# Side-chain replacements in a minibinder against a DUF1499 protein

The target is a bacterial DUF1499 domain-containing protein.

Target sequence: MCKQLWAGRLVIVAALALNGCSGGRPPLNLGVTEGRLAPCPDSPNCVSSQAADENQRIEALRYTGDTTQARNRLLAVLNRMERVHLRQADADYLHAEFSSAWFGFIDDVEFQFNPPGVIQARSASRTGYYDFGVNRERVNAIRAQFDAPR

Starting binder sequence: QLEPLTDEQLEQMAKEMPEMVEELKENGLTESAEKMQAMIKNPEFGEFMRVDHPPEGFEEFDKKINQ

Predicted structure:
């Protein structure tokens, strides 16, 4: 199942849909459901601006003015970062995968533009338990760059 | 879905951990890099990475790293 199939449209679609290696498959709970990002599991490798548990809670990103401009600003921050792959970029939702060069560990970072002026964030590892604080520190770094003077 | 690391993933991680520390530093994630470096020195490293729940002793270890 982990073989790369190449040279065909059907192969490309199937590979994207299945993401077929152990530990590399996107979680099924990504996205917005009933106006919210998914809750974090009971593990330290997930943080969310919507988490009730303080150990998992992070600050949302905040902006004034036009949501489209804020979204484009956030995209610019993400595009300057290393090892990021933007999986989905809707008007009010972004999903980026961050990976390690050496292991292919994947963290899913999601942003939901809701309500106006607020960008909810969730960052979670697909595998393992302890993430060395990477998910929290990454979102904090993104927020710092997003908040920095233009 | 959270999955524990396999034995193969853990072996590969141990081999490449020093380079992972440098990657984190290059990306500006210095607090995380310091935590990872401290974990390398812990003889219980493999046990902390094999589970999908907090193992015994993890809270004390985590406090030491974050002091």

Every structure and binding effect described here is inferred by computation, not observed in an experiment.

## 1. Leu29Lys

Leu29Lys is predicted to impair binding severely relative to the parent, the best design so far, which here is the starting binder. The parent's Leu29 lies in the loop before helix 2 and rests against target Glu137. Lysine might seem a natural partner for that acid, yet the variant has no reliable docked structure. The site may need leucine's compact, nonpolar shape more than an opposite charge.

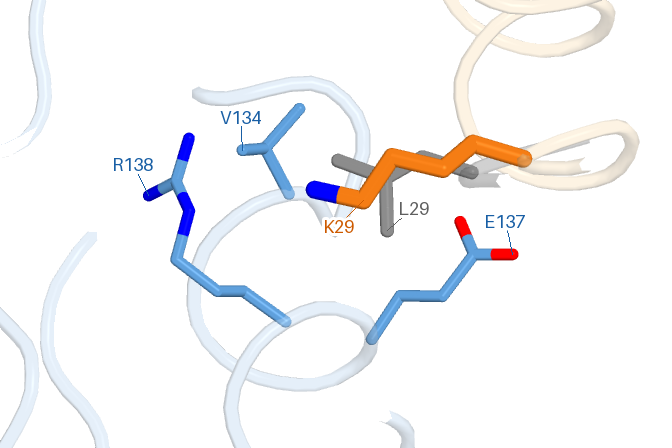
Leu29Lys near target Val134, Glu137 and Arg138, with the variant laid onto the parent's pose, the old side chain gray, the new one orange and target residues blue. Dashes in these pictures mark polar contacts in a single prediction; the discussion ignores those that don't recur across predictions.

## 2. Glu16Met

With Glu16Met, predicted affinity is essentially unchanged. On binder helix 1, both side chains lie against target Trp102 and Phe103, although binder Met13 loses its contact with target Phe132. The aromatic rings seem to accept either residue's carbon chain. The parent is retained.

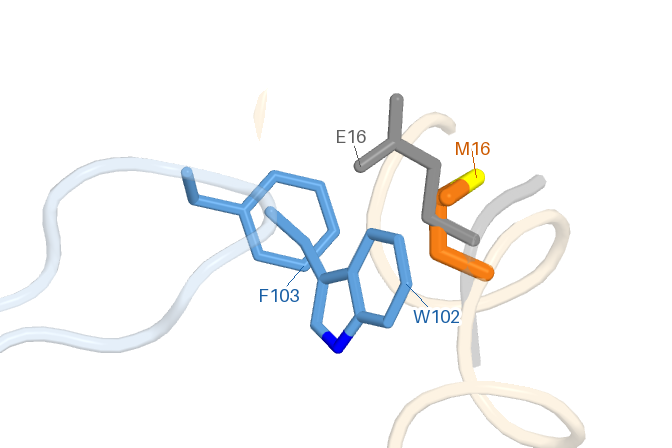
Glu16Met beside target Trp102 and Phe103.

## 3. Leu2Met

The replacement Leu2Met is predicted to be harmless. In the binder's N-terminal loop, leucine contacts target Gly128 and Tyr129, whereas methionine reaches Ser43, Arg126 and Thr127. This exchange of partners suggests an adaptable tail, but brings no clear gain and is not kept.

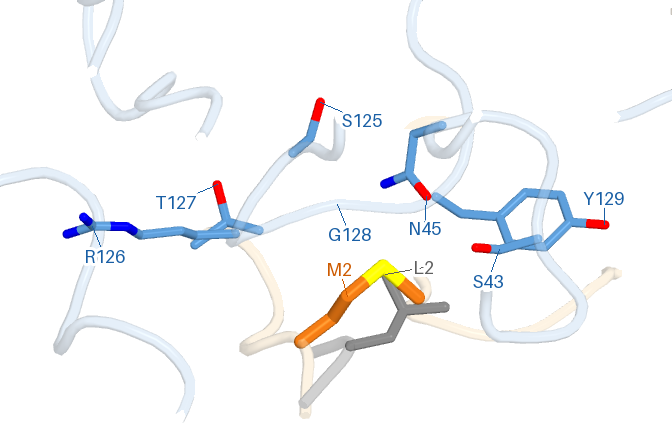
Leu2Met among target Ser43, Asn45 and the stretch from Ser125 to Tyr129.

## 4. Gln1Glu

Gln1Glu leaves the modelled interaction about as strong as before. The binder's first residue only grazes target Pro27 and Arg126, and glutamate finds no lasting partner. The binder moves and its Gln12 leaves target Phe103, but the added charge appears to matter little. The parent stands.

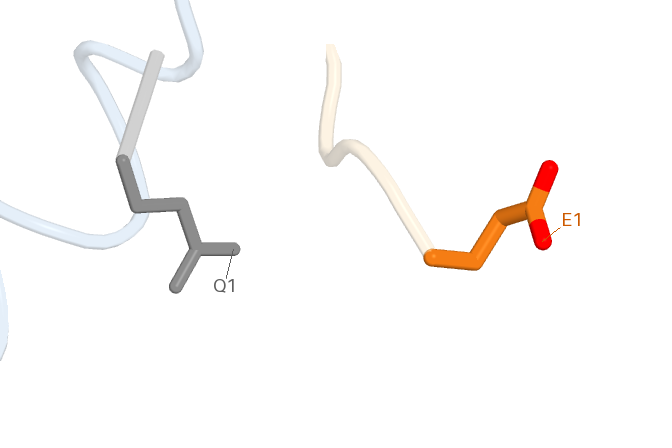
Gln1Glu, with the parent laid onto the new pose and no target residue close enough to draw.

## 5. Glu31Met

Predicted affinity is far lower with Glu31Met. Near the start of binder helix 2, Glu31 lies against target Glu137 and hydrogen-bonds to it through its backbone. Removing one of two neighboring negative charges looks attractive, but no dependable complex emerges. Methionine may be a poor substitute for a polar side chain at this helix end.

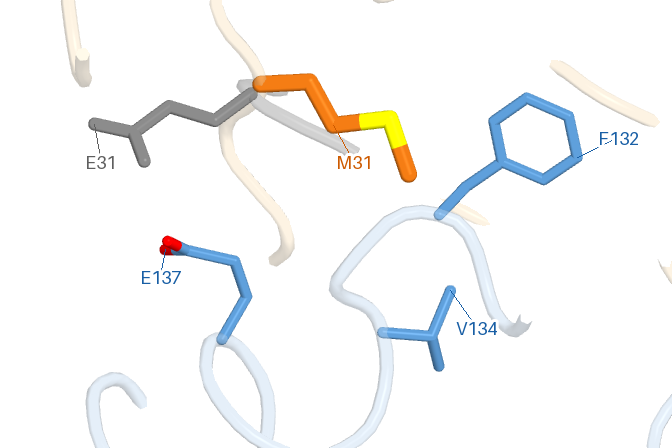
Glu31Met with target Phe132, Val134 and Glu137.

## 6. Pro18Met

Pro18Met is predicted to improve binding greatly. Neither residue at this position in binder helix 1 makes a sustained target contact, so direct interactions do not explain the gain. Proline lacks the backbone NH needed for regular helical hydrogen bonding, and replacing it may let the helix settle differently.

The binder does reposition. Its N-terminal loop leaves target Gly128 and Tyr129, with Leu2 now meeting target Gly8 and Arg9, and the Glu3 backbone hydrogen-bonding to that arginine. This variant becomes the parent.

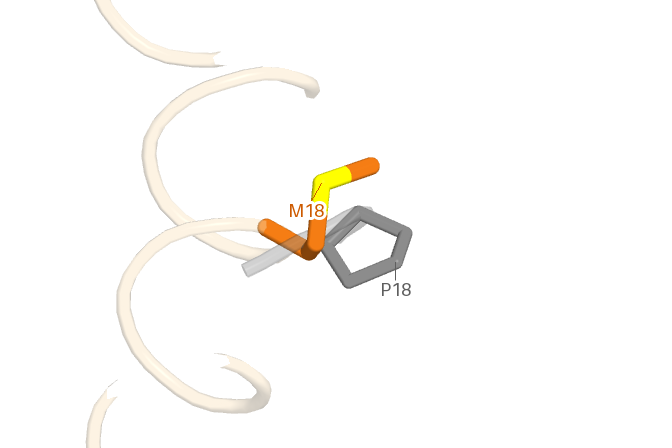
Pro18Met, with the previous parent laid onto the new pose and no target residue near enough to show.

## 7. Ser32Trp

The modelled interaction gets much weaker with Ser32Trp. From binder helix 2, serine hydrogen-bonds to the backbone of target Phe132, Gly133 and Val134, and also to Glu137. Its small hydroxyl suits this close approach to the start of a target helix. Tryptophan probably cannot fit or reproduce those bonds, and the variant's placement on the target is uncertain.

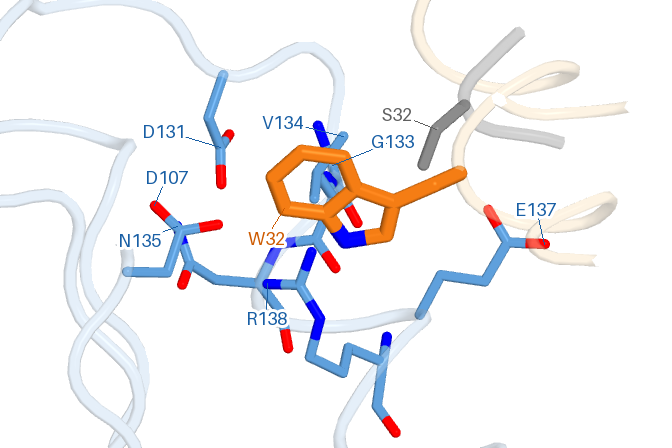
Ser32Trp, with the variant laid onto the parent's pose, near target Asp107, Asp131, Gly133, Val134, Asn135, Glu137 and Arg138.

## 8. Arg50Lys

Arg50Lys is computed to be neutral. Both side chains, on binder helix 3, only brush target Arg9. The replacement preserves the positive charge and disturbs little, so the parent stays.

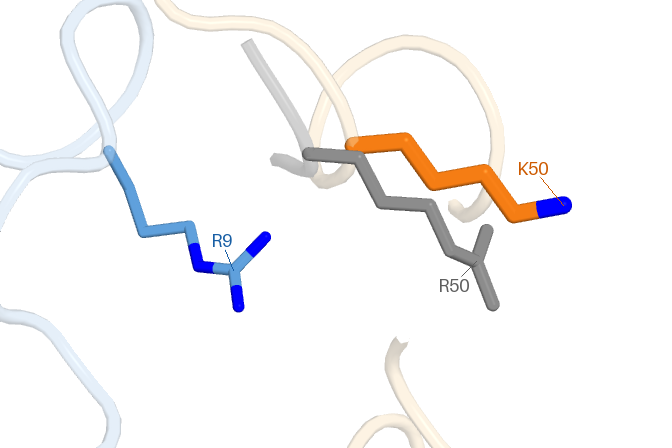
Arg50Lys next to target Arg9.

## 9. Met17Phe

For Met17Phe, the computed effect is strongly unfavorable. Met17, on binder helix 1, nestles against target Trp6 and Phe132. Although these neighbors are aromatic, phenylalanine yields no trustworthy bound arrangement. A flexible methionine may follow the available space where a rigid ring cannot.

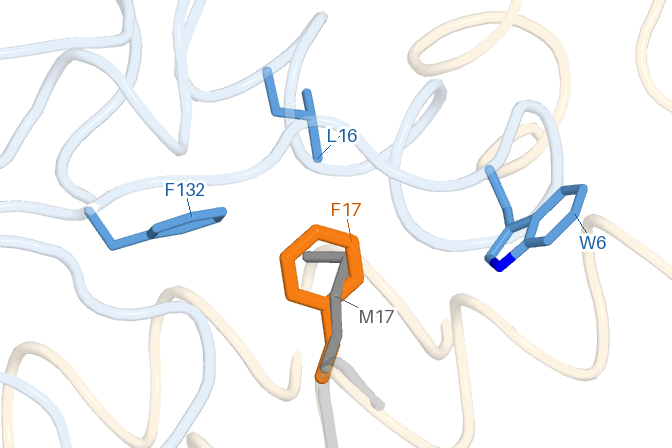
Met17Phe among target Trp6, Leu16 and Phe132.

## 10. Glu31Tyr

Glu31Tyr lowers predicted affinity. The backbone hydrogen bond to target Glu137 survives, but the packing against that residue is lost, and binder Leu2 and Glu3 release target Arg9. New contacts, from binder Lys35 to target Tyr130 and binder Pro55 to target Leu10, do not compensate. As with methionine, a larger, less polar side chain seems ill suited here.

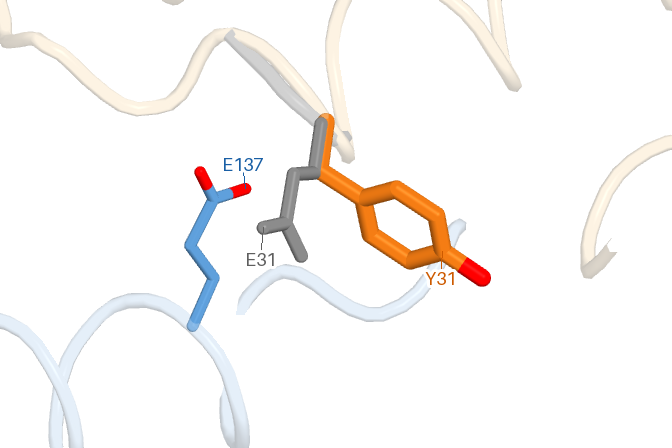
Glu31Tyr beside target Glu137.

## 11. Phe58Leu

Predicted affinity is higher with Phe58Leu. On binder helix 4, phenylalanine contacts target Leu10 and Tyr130, while leucine fits against Ile12, Tyr130 and Phe132. The smaller, branched side chain may seat better in this hydrophobic patch.

As the binder adjusts, its Leu29 reaches target Arg138, its Lys35 hydrogen-bonds to target Tyr130, and its Pro55 meets target Tyr129. Helix 1 meanwhile gives up contacts with target Leu5. The replacement joins Pro18Met in the new parent.

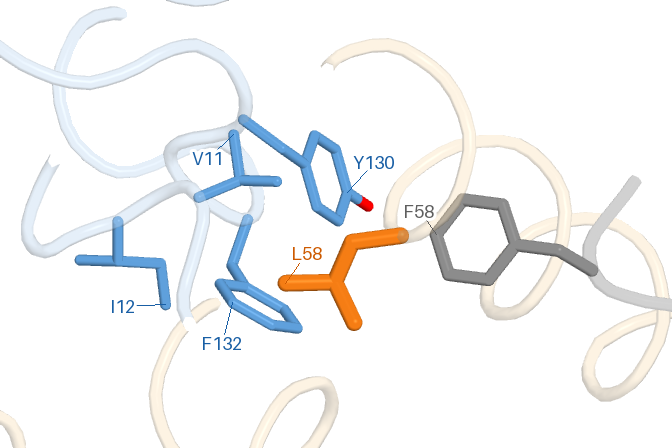
Phe58Leu with target Val11, Ile12, Tyr130 and Phe132, the previous parent laid onto the new pose.

## 12. Asp52Asn

Asp52Asn is predicted to be harmful. Asp52, in the binder loop after helix 3, forms a salt bridge with target Arg9, whereas the similarly sized but neutral asparagine holds no partner. The binder shifts so that its Glu19 pairs with that arginine, while its Glu56 and Leu58 leave target Tyr129 and Tyr130, respectively. The original charge pair probably helps hold this end in position.

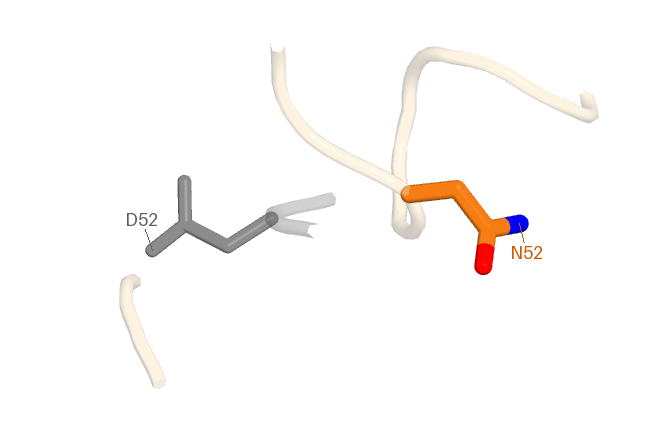
Asp52Asn, with the parent laid onto the new pose and no target residue within drawing range.

## 13. Asp62Asn

The modelled interaction weakens with Asp62Asn. On binder helix 4, aspartate leans against target Tyr130 and hydrogen-bonds to it, but asparagine makes only glancing contact. The binder moves, losing the bond from its Lys35 to Tyr130 and the contacts of its Pro55 and Glu56 with target Tyr129. A carboxylate accepts hydrogen bonds more strongly than an amide, which may explain the preference.

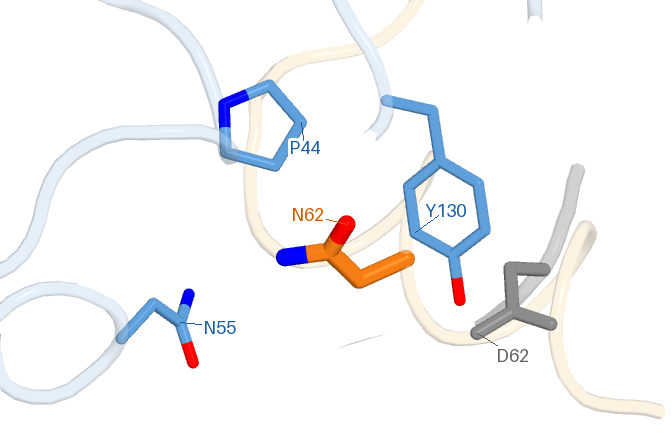
Asp62Asn near target Pro44, Asn55 and Tyr130, with the parent laid onto the new pose.

## 14. Glu31Gln

Glu31Gln makes no appreciable difference to predicted affinity. Glutamine preserves both the backbone hydrogen bond and the packing with target Glu137 while removing the like-charge pairing. Taken with the methionine and tyrosine variants, this suggests that glutamate's shape and polarity matter more than its charge. The parent keeps Glu31.

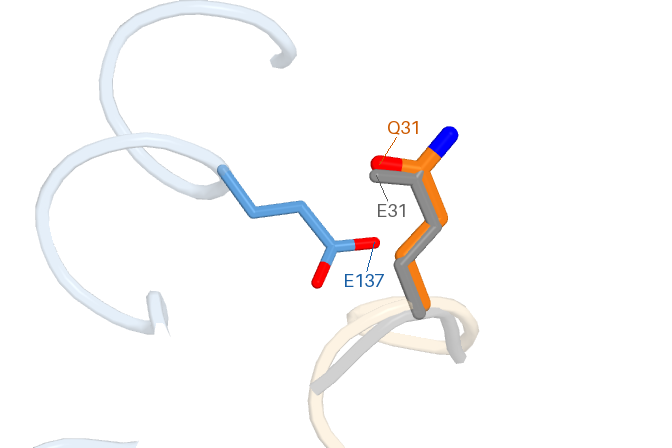
Glu31Gln alongside target Glu137.

## 15. Arg50Glu

Arg50Glu is computed to be unfavorable. Glutamate turns a marginal contact from binder helix 3 into a salt bridge with target Arg9, which looks appealing in isolation. However, the binder repositions, its Pro55 and Glu56 leave target Tyr129, and its Leu58 leaves target Phe132. Unlike lysine, the charge reversal appears to trade away more useful packing.

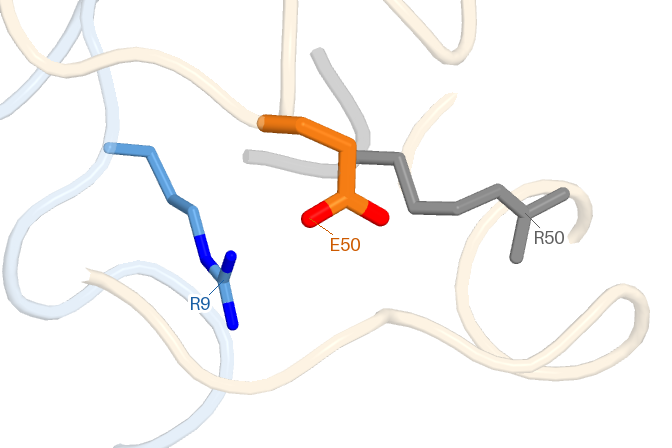
Arg50Glu and target Arg9, with the parent laid onto the new pose.

## 16. Leu58Met

Leu58Met is predicted to impair binding. Methionine keeps the contact from binder helix 4 to target Tyr130, but exchanges target Ile12 and Phe132 for Pro44. In the altered arrangement, binder Lys35 loses its hydrogen bond to Tyr130, and binder Glu23 loses its bond to the target Trp102 backbone. Since neither methionine nor phenylalanine reaches Ile12 and Phe132, leucine's shape seems to matter beyond its hydrophobicity.

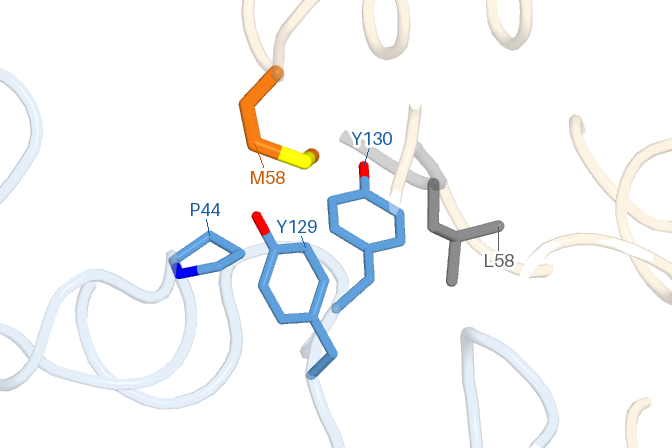
Leu58Met with target Pro44, Tyr129 and Tyr130, the parent laid onto the new pose.

## 17. Lys35Leu

With Lys35Leu, predicted affinity drops sharply. Lysine on binder helix 2 hydrogen-bonds to target Tyr130, while leucine can only offer nonpolar contact, here with target Phe132. The binder shifts, losing its packing at target Tyr129 and the bond from its Glu23 to the target Trp102 backbone. Lysine's reach and polar tip probably help secure the parent's orientation.

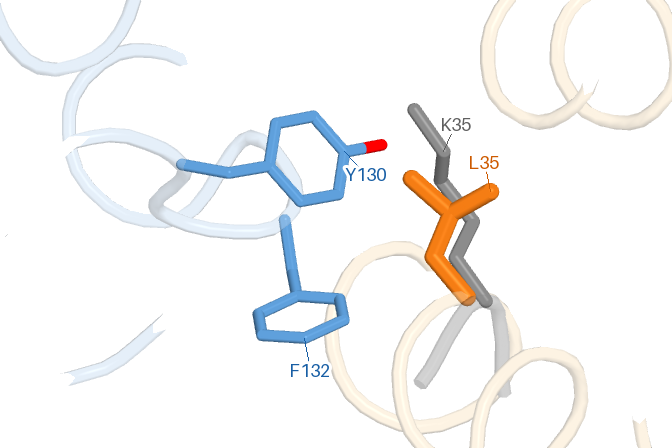
Lys35Leu beside target Tyr130 and Phe132.

## 18. Gln9Trp

Gln9Trp gives a weaker modelled interaction. Glutamine on binder helix 1 has no persistent partner, and tryptophan adds contact with target Leu5. Further along the helix, however, binder Glu23 loses its packing against target Ala101 and its hydrogen bond to the Trp102 backbone. The added bulk may cost more there than it gains locally, and the parent is retained.

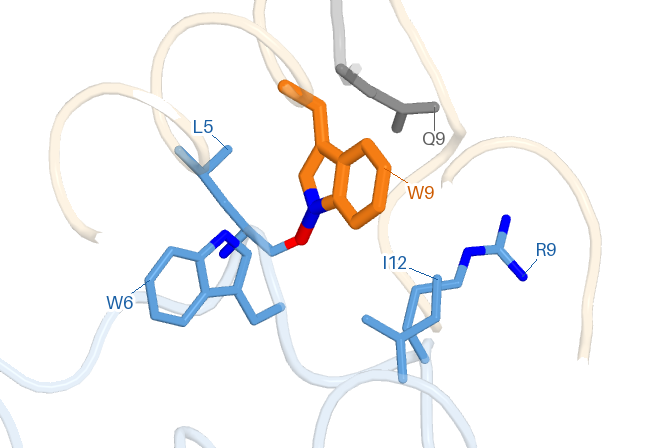
Gln9Trp among target Leu5, Trp6, Arg9 and Ile12.

## 19. Glu19Tyr

The replacement Glu19Tyr is predicted to be harmless. On binder helix 1, it exchanges a salt bridge with target Lys3 for light contact with target Trp102 and Phe103. That salt bridge therefore appears dispensable, but tyrosine offers no clear advantage and is not adopted.

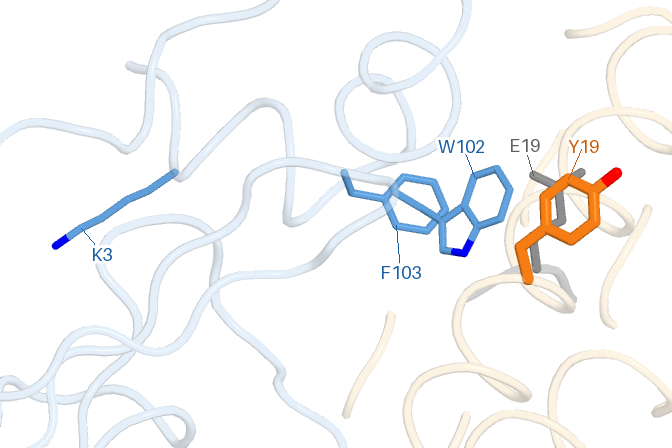
Glu19Tyr near target Lys3, Trp102 and Phe103.

## The resulting design

The best design overall carries Pro18Met and Phe58Leu. Its predicted affinity is far higher than that of the starting binder, and its interface is modelled with confidence.

Final binder sequence: QLEPLTDEQLEQMAKEMMEMVEELKENGLTESAEKMQAMIKNPEFGEFMRVDHPPEGLEEFDKKINQ

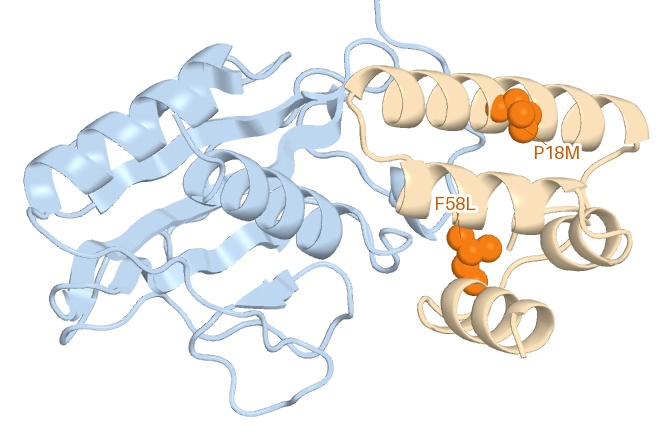
The whole final complex, with the target pale blue, the binder pale orange and the side chains that differ from the start as orange spheres.

## What the predictions favor for this target

Around target Phe132 to Arg138, the predictions favor a close fit by the start of binder helix 2 and the loop before it. This means leucine at binder position 29, glutamate or glutamine at 31, and a small, hydrogen-bonding serine at 32. The backbone of binder residues 30 to 32 hydrogen-bonds to target Glu137.

Target Tyr130 is best served in the models by polar partners, binder Lys35 and Asp62, together with leucine at binder position 58, which also reaches target Ile12 and Phe132. Target Arg9 favors the negative charge of binder Asp52. Binder Met20, Glu23, Met36 and Met39 also contribute contacts, although their own replacements are untested.

In binder helix 1, the predictions favor methionine over phenylalanine at 17 and over proline at 18, even though position 18 lies off the interface. Positions 1, 2, 16 and 19 tolerate the replacements tried, and position 50 accepts lysine but not glutamate.

The predictions argue against bulky rings at binder positions 9, 17, 31 and 32, and against neutralizing Asp52 or Asp62. They also warn against judging a replacement by its new contact alone: an added salt bridge or hydrophobic contact can accompany lower predicted affinity when contacts around target Trp102, Tyr129 or Tyr130 are lost.